# Designing a minibinder against a MOSC domain-containing protein

The starting design was a 67-residue minibinder with three helices, set against a helical stretch and neighbouring loops of a MOSC domain-containing protein from the Terrabacteria group. All structures here were computed, and every shift in binding comes from prediction, not experiment.

Target sequence: MNGKLEHIHIAPSAGSPMQSLPSVEAVAGVGLTGDRYARREGFWKEDGEESRDVTLIEAEEIERLAAEAGIELGPGDSRRNLTTRGIRLNELVGKEFWIGSVLARATEVCEPCTHLVALTGKPVIKPLTHRGGLRADLLSSGRINLGDAVRVKA

Starting design: QRLSRAEMMRNMAEAYERMSPEERELFLRAMERGEDDDDYREHREFYREFREAARSGDFEALRRYRQ

Structure prediction before any mutation:
Amino acid sequence: MNGKLEHIHIAPSAGSPMQSLPSVEAVAGVGLTGDRYARREGFWKEDGEESRDVTLIEAEEIERLAAEAGIELGPGDSRRNLTTRGIRLNELVGKEFWIGSVLARATEVCEPCTHLVALTGKPVIKPLTHRGGLRADLLSSGRINLGDAVRVKA
Amino acid sequence: QRLSRAEMMRNMAEAYERMSPEERELFLRAMERGEDDDDYREHREFYREFREAARSGDFEALRRYRQ
């Protein structure tokens, strides 16, 4: 089963608006070029080992939020980097997977944050609990483009 | 489209008022865990103020103060 990459978003700094891109450079162990996570401005020194190279969300979960909770979000409103379709991201936790030619490892479910409520005024926490997406590390470098296949590594 | 602090506080208060008690508990718990979120850390004082208002039930005063 192959998923597809529908949207790419980055934010140049924490709290800044997400920017939609047609393609982006992925850098192993770092993140997406231009994104706040790739800047590594020392935010996570408490954990020391916490990796946040890239975040993903299923377009289906955004659509489900609208259909079941009446909450409309645009793709970038999720504040996730990569919006996919056709793949169940939660099933990837602990596994390696491809984003186009870039190898990634899924580390954990990305739970919704309260800042999303501040930005949207919408009660997204409960409906996105355990459905807010996926955090992953980048294991290789390369260019990621809209339409790239997203698939588990055999 | 960067929102002002006042707009974000109003958004938070309005969303919180629409939440069930279960949703409020999840929301406040997420806010505590959100200390690791880059967006949350940048607005740390804002979230502290909101949590204090939530504990006191003083959301109406925060909205009126802003208006």

Helix 1 lay against target A118, helix 2 reached from target K126 to T114, and helix 3 met target H115. An acidic loop between helices 2 and 3 touched target W44 and R79. Each variant was made from the working design, the best so far, and compared with it. Residues are the binder's unless marked as the target's.

1. F27L+D38P+Y47M ranked worse in the prediction and was dropped. It had no reliable pose. F27 in helix 2 had covered target T114, V117 and I125, while D38 in the loop and Y47 in helix 3 had hydrogen-bonded to target W44 and H115, respectively. Losing two aromatic rings may have hurt, as may the proline's constraint on the loop.

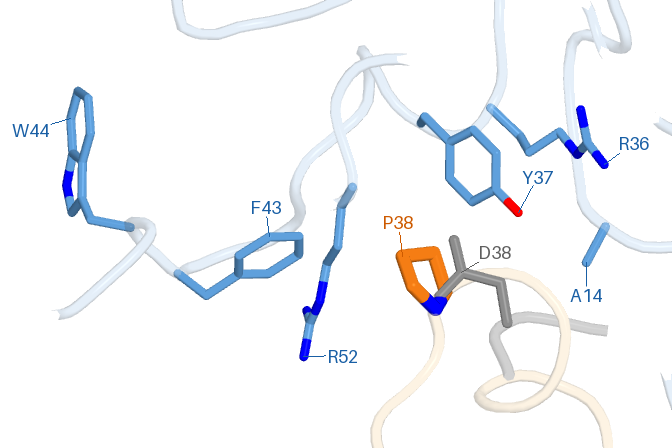
D38P near target Y37, W44 and R52, with the old side chain gray, the new one orange and target residues blue. Throughout, dashed lines are the polar contacts of just the one model drawn; the text follows the consensus of the predictions, so the two can differ.

2. With A30Q+G34E+F46A, computed binding went up sharply, making this the working design. In helix 2, Q30 touched target T114 where alanine had touched I125. E34 added a side chain where there had been none, lying against target C113 and hydrogen-bonding to both the backbone and side chain of target T114. A46 in helix 3 gave up the phenylalanine's contact with target A118. The pose shifted, bringing A15 onto target G121 and K122 and breaking D39's salt bridge to target R79. The new hydrogen bonds are a plausible cause, though no mutation was tested alone.

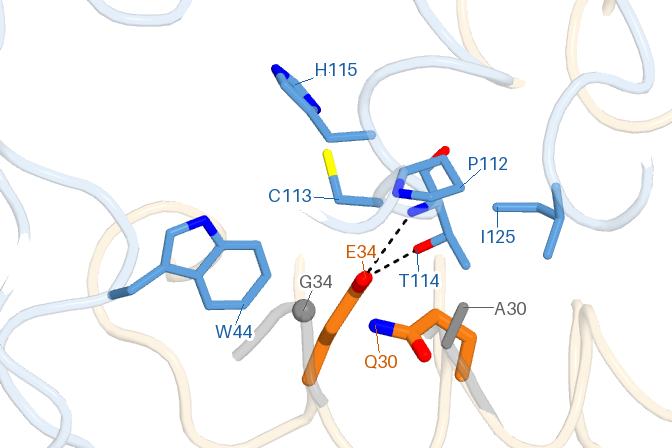
G34E and A30Q beside target P112, C113, T114, H115 and I125.

3. E22K+E23K+L26F came out far behind in the prediction, and the model could not place it reliably. All three original helix 2 residues had touched target K126, E22 through a salt bridge. Replacing two acids with lysines probably turned attraction into repulsion.

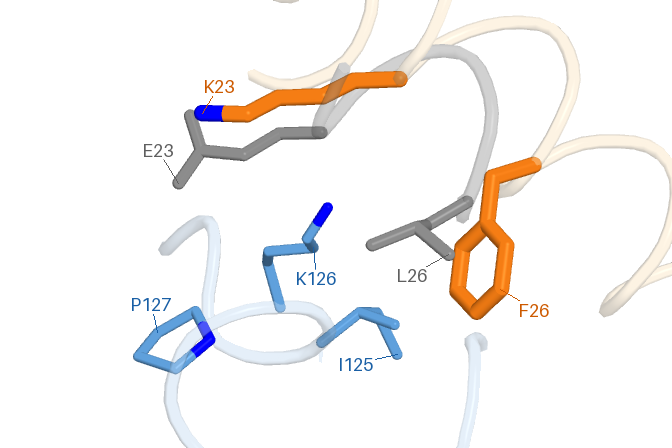
L26F and E23K near target I125, K126 and P127.

4. R2K+E22K+E23K also ranked far worse for predicted binding, with no dependable pose. R2, in the N-terminal loop, had rested on target G15, and lysine preserved its charge. The shared result with L26 left intact pointed to the two charge reversals facing target K126.

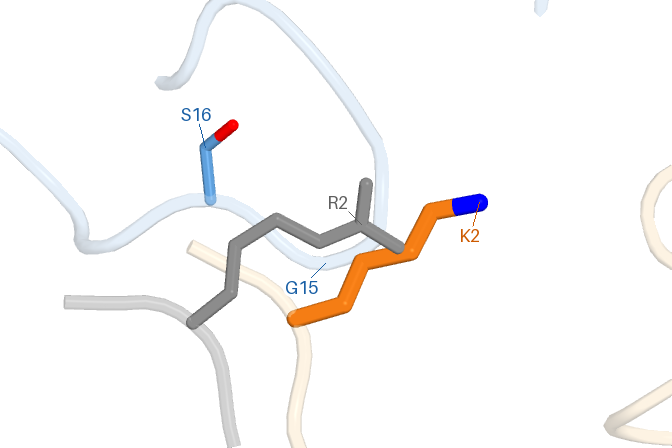
R2K near target G15 and S16, with the variant laid onto the earlier design's pose.

5. M8L+D37F+D39E left computed binding about level and was not kept. L8 in helix 1 touched target A118, as methionine had. In the loop, F37 found target W44, and the longer E39 reached target A14 and G42, making a backbone hydrogen bond with the latter. These added contacts brought no net benefit.

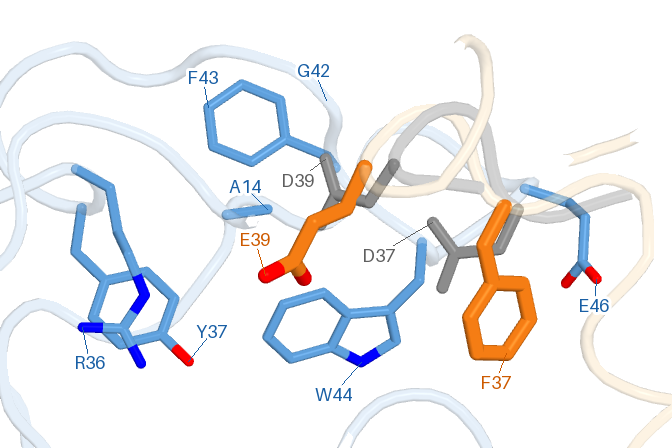
D39E and D37F near target A14, G42 and W44.

6. Y47F came out ahead in the prediction and became the working design. Removing the hydroxyl cost this helix 3 residue its hydrogen bond to target H115, but the ring now lay against target T114 and H115 as well as A118. H43 formed its own hydrogen bond to target H115. The site appeared to suit a plain aromatic ring, with a neighbour supplying the polar contact.

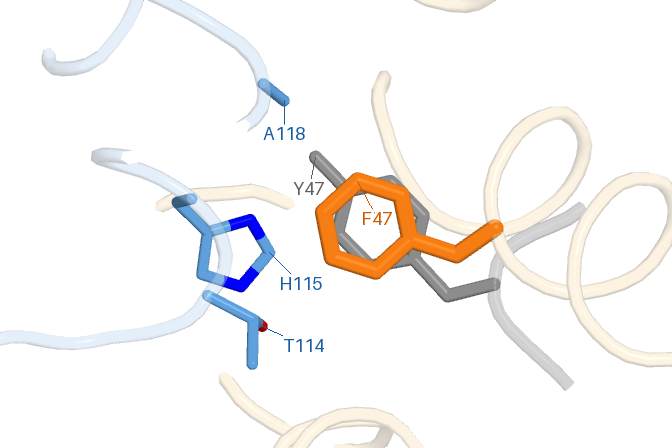
Y47F against target T114, H115 and A118.

7. R2H made no real difference to computed binding and was set aside. Histidine kept the arginine's hydrogen bond to target S13 and its contact with G15, and also touched target S16. A full positive charge seemed unnecessary here.

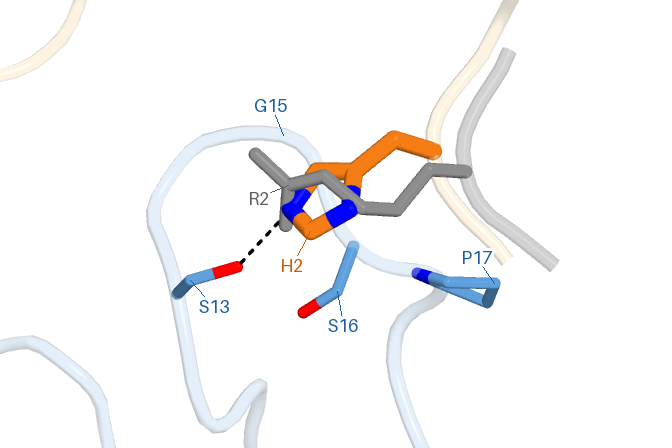
R2H beside target S13, G15, S16 and P17.

8. For L3N+E23R+F47P, computed binding went down steeply. No trustworthy pose emerged. The mutations removed the leucine that touched target L119, put a positive charge by target K126, and replaced the ring at target H115 with a proline likely to disrupt helix 3. Any of these could have been responsible.

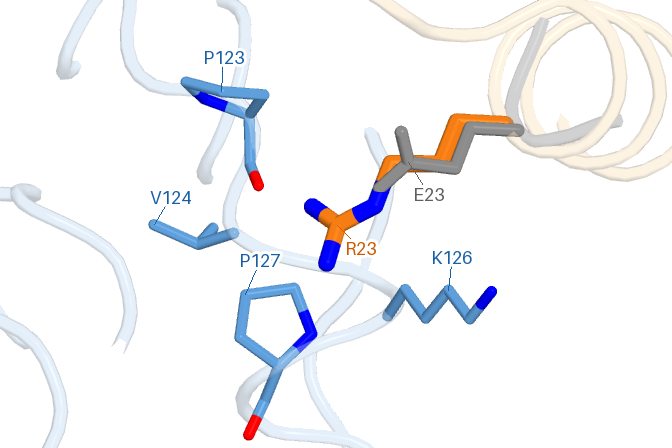
E23R near target P123, K126 and P127, with the variant laid onto the earlier design's pose.

9. Q1M+M19V+M31I fell far behind in the prediction. The mutated positions kept their partners: M1 grazed target P17, V19 touched target P123 from the loop after helix 1, and I31 in helix 2 touched target T114. However, A15 left target G121 and K122, and R2 lost its bond to target S13. Shorter, branched side chains may have seated the binder less well than the flexible methionines.

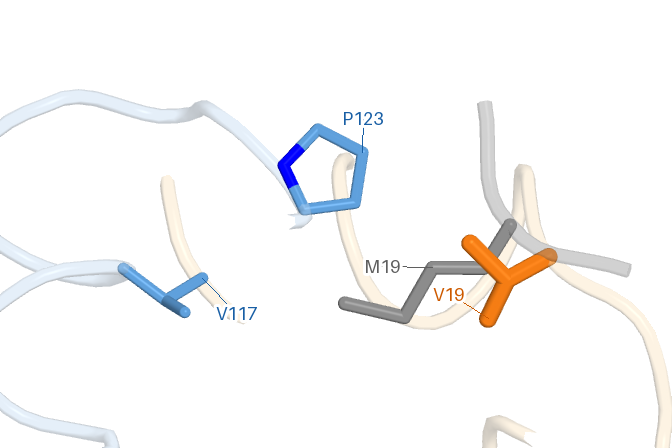
M19V near target V117 and P123.

10. The prediction ranked M19Q+Q30R+E34Q far worse. Q19 still touched target P123. R30 kept the glutamine's hydrogen bond to the backbone of target P112 and added one to target T129. Q34 retained the hydrogen bonds to target T114, but both it and F47 stopped packing against that residue. Hydrogen bonds alone were evidently not enough, and looser packing or the more positive charge may have mattered.

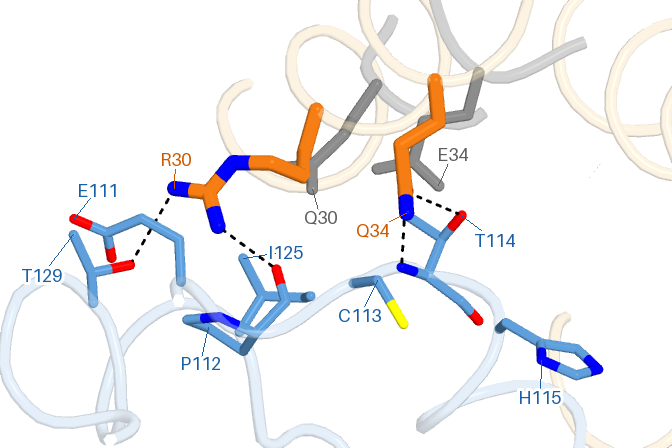
Q30R and E34Q near target P112, C113, T114 and T129.

11. R2P+R18Q+R41E sent computed binding well down. P2 lost the arginine's contacts with target S13 and G15. Q18 in helix 1 still touched target P123, and position 41 in helix 3 had no lasting contact before or after. Y40 and H43 also came away from target A14 and L119, respectively. A new salt bridge from D37 to target R52 apparently did not compensate.

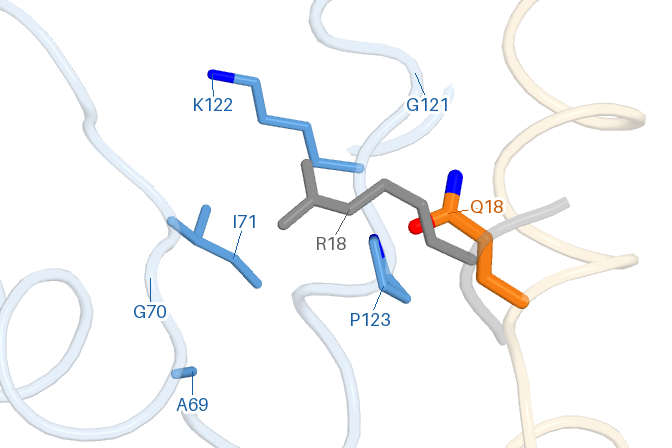
R18Q near target G121, K122 and P123.

12. A15S+E34R+Y40F ranked far worse, and its predicted pose was uncertain. A15 in helix 1 had fitted against target G121, K122 and P123, and Y40 in the loop against target A14 and H115. The most drastic chemical change was E34R, since arginine cannot accept hydrogen bonds at target T114 as a carboxylate can, but its effect was not isolated.

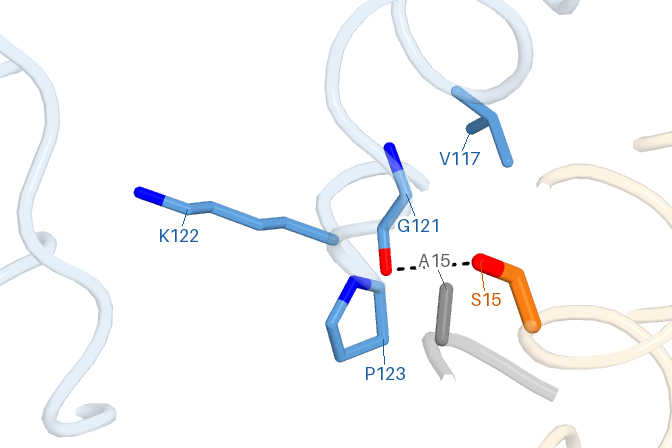
A15S near target V117, G121, K122 and P123.

13. With D38G, computed binding went down. The aspartate had no lasting target contact, whereas glycine made a backbone hydrogen bond to target R40. Y40 gained contact with target L119 as H43 lost it. These contacts did not explain the drop, though glycine may have made the loop too flexible.

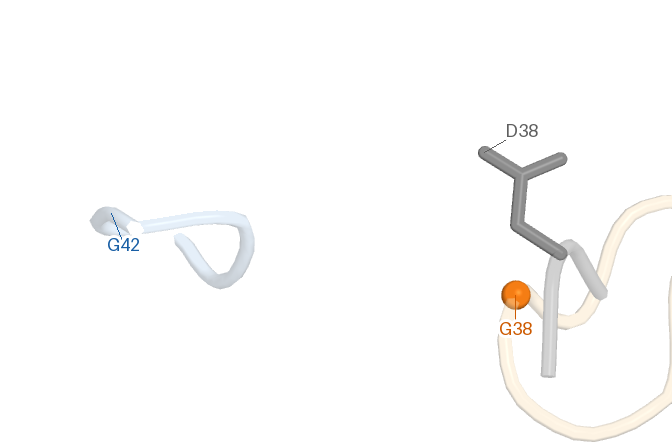
D38G near target G42.

14. R18K+F27M+H43K came out far behind in the prediction. K18 no longer reached target P123, and M27 kept target V117 but lost T114. K43 in helix 3 still touched target H115, without the histidine's hydrogen bond or its contact with target L119. Each replacement made fewer contacts, so the cost may have been shared.

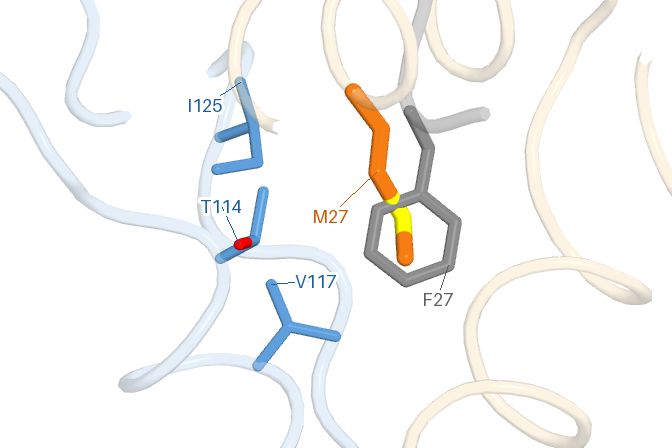
F27M near target T114, V117 and I125.

15. Computed binding dropped heavily with Q1D+A15Q+Y40H. D1 lost a faint contact with target P17, and H40 kept target H115 but not A14. Q15 hydrogen-bonded to the backbone of target G121 and reached V117, while leaving target K122. The pose shifted, pulling R2 and R18 off the target, perhaps because glutamine needed more room than alanine.

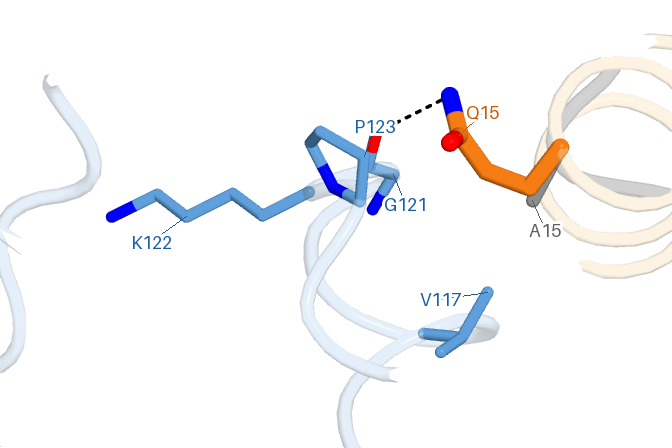
A15Q near target V117, G121, K122 and P123, with the old binder laid onto the new pose.

16. R5P+M8L+E23D ranked better in the prediction and became the working design. Position 5, early in helix 1, had no lasting target contact either way. L8 sat against target A118, which methionine had only grazed. D23 formed a salt bridge with target K126, where glutamate had merely touched it. F27 also regained target I125, and E34 added a backbone hydrogen bond to target H115. The salt bridge is a plausible contributor, but the three mutations could not be separated.

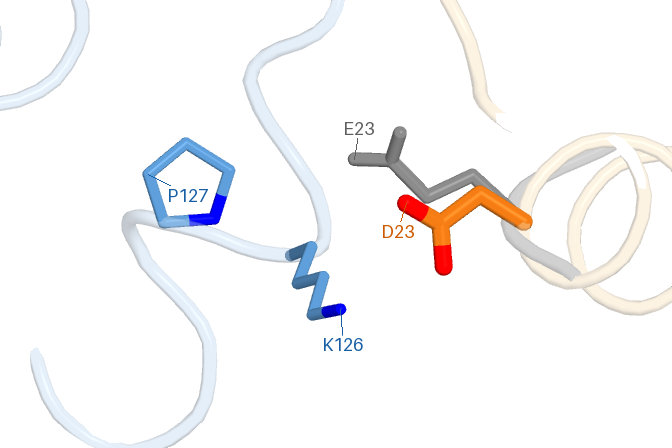
E23D beside target K126 and P127.

17. Y40T came out behind in the prediction. Tyrosine had spanned target A14, H115 and L119, whereas threonine reached only target H115. E34 lost its backbone bond to target H115, and H43 left target L119. The large ring probably filled this space and steadied its neighbours.

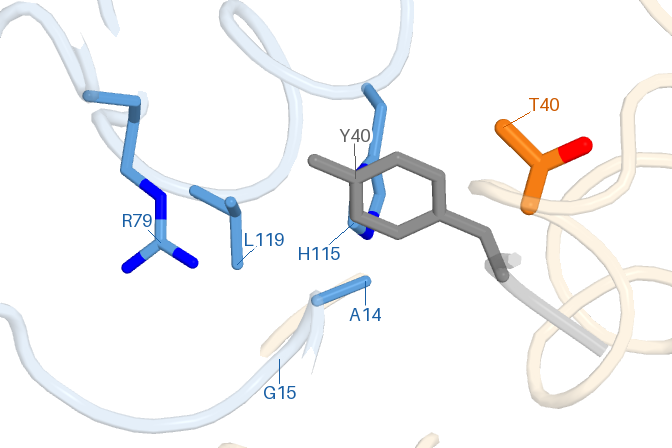
Y40T near target A14, H115 and L119.

18. M19L lowered computed binding by a wide margin. Methionine had rested on target P123, which leucine hardly reached. A15 left target G121, and Q30 and E34 lost hydrogen bonds to target P112 and H115, respectively. Similar hydrophobicity was not enough, suggesting that methionine's long, unbranched shape helped position the binder.

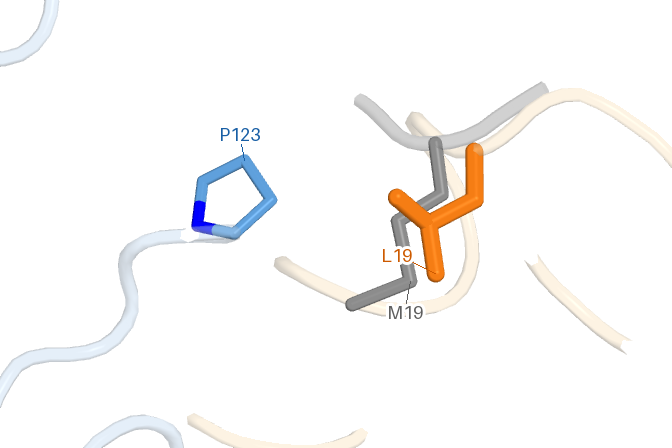
M19L beside target P123.

19. L8E+F27Q+Y40E ranked far worse for predicted binding. E8 put a charge against nonpolar target A118 and L119. Q27 kept only target V117 from the phenylalanine's patch, and E40 made no lasting contact. Q30 also lost its bond to target P112. Polar side chains were probably poor substitutes on these largely hydrophobic surfaces.

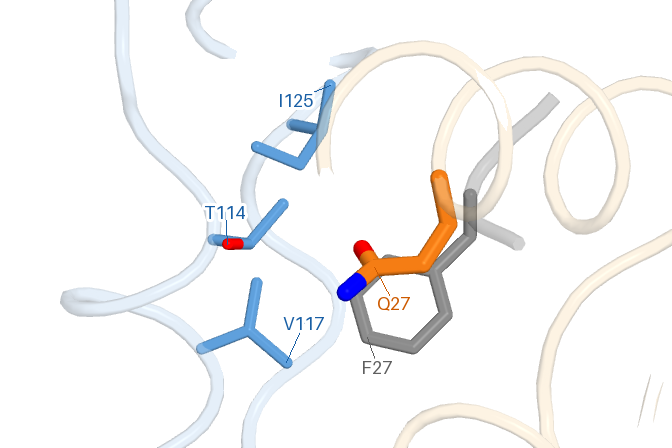
F27Q near target T114, V117 and I125.

The best design overall was variant 16, carrying R5P+M8L+E23D+A30Q+G34E+F46A+Y47F. It ranked far better than the start in the prediction, and its interface was modelled with confidence.

Final design: QRLSPAELMRNMAEAYERMSPEDRELFLRQMEREEDDDDYREHREAFREFREAARSGDFEALRRYRQ

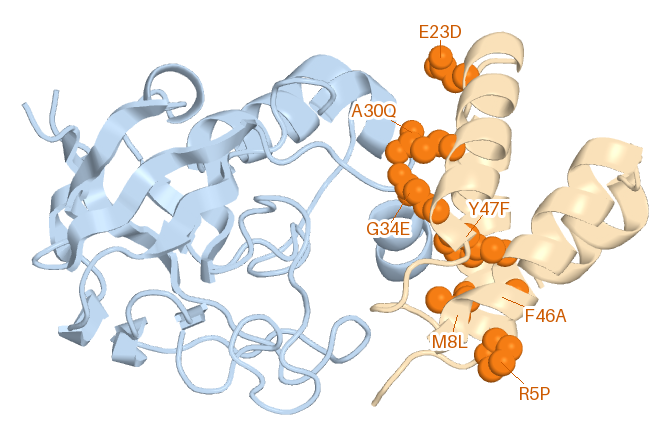
The final complex, with the target pale blue, the binder pale orange and side chains that differ from the start as orange spheres.

The predictions favored a binder that covered target T114 to L119 with aromatic rings: phenylalanine at 47, tyrosine at 40 and phenylalanine at 27, which also reached target I125. Beside them, Q30 and E34 hydrogen-bonded to target P112 through H115, and H43 to target H115. Along target G121 to P123, they favored a small residue at 15 and methionine at 19, with an acid at 23 facing target K126. Single mutations supported the choices at 19, 40 and 47, while the others rested on combined changes.

The predictions argued against positive charges facing target K126, smaller or nonaromatic replacements for the three rings, leucine at 19 and glycine at 38. Added contacts from loop positions 37 to 39 did not by themselves signal better computed binding.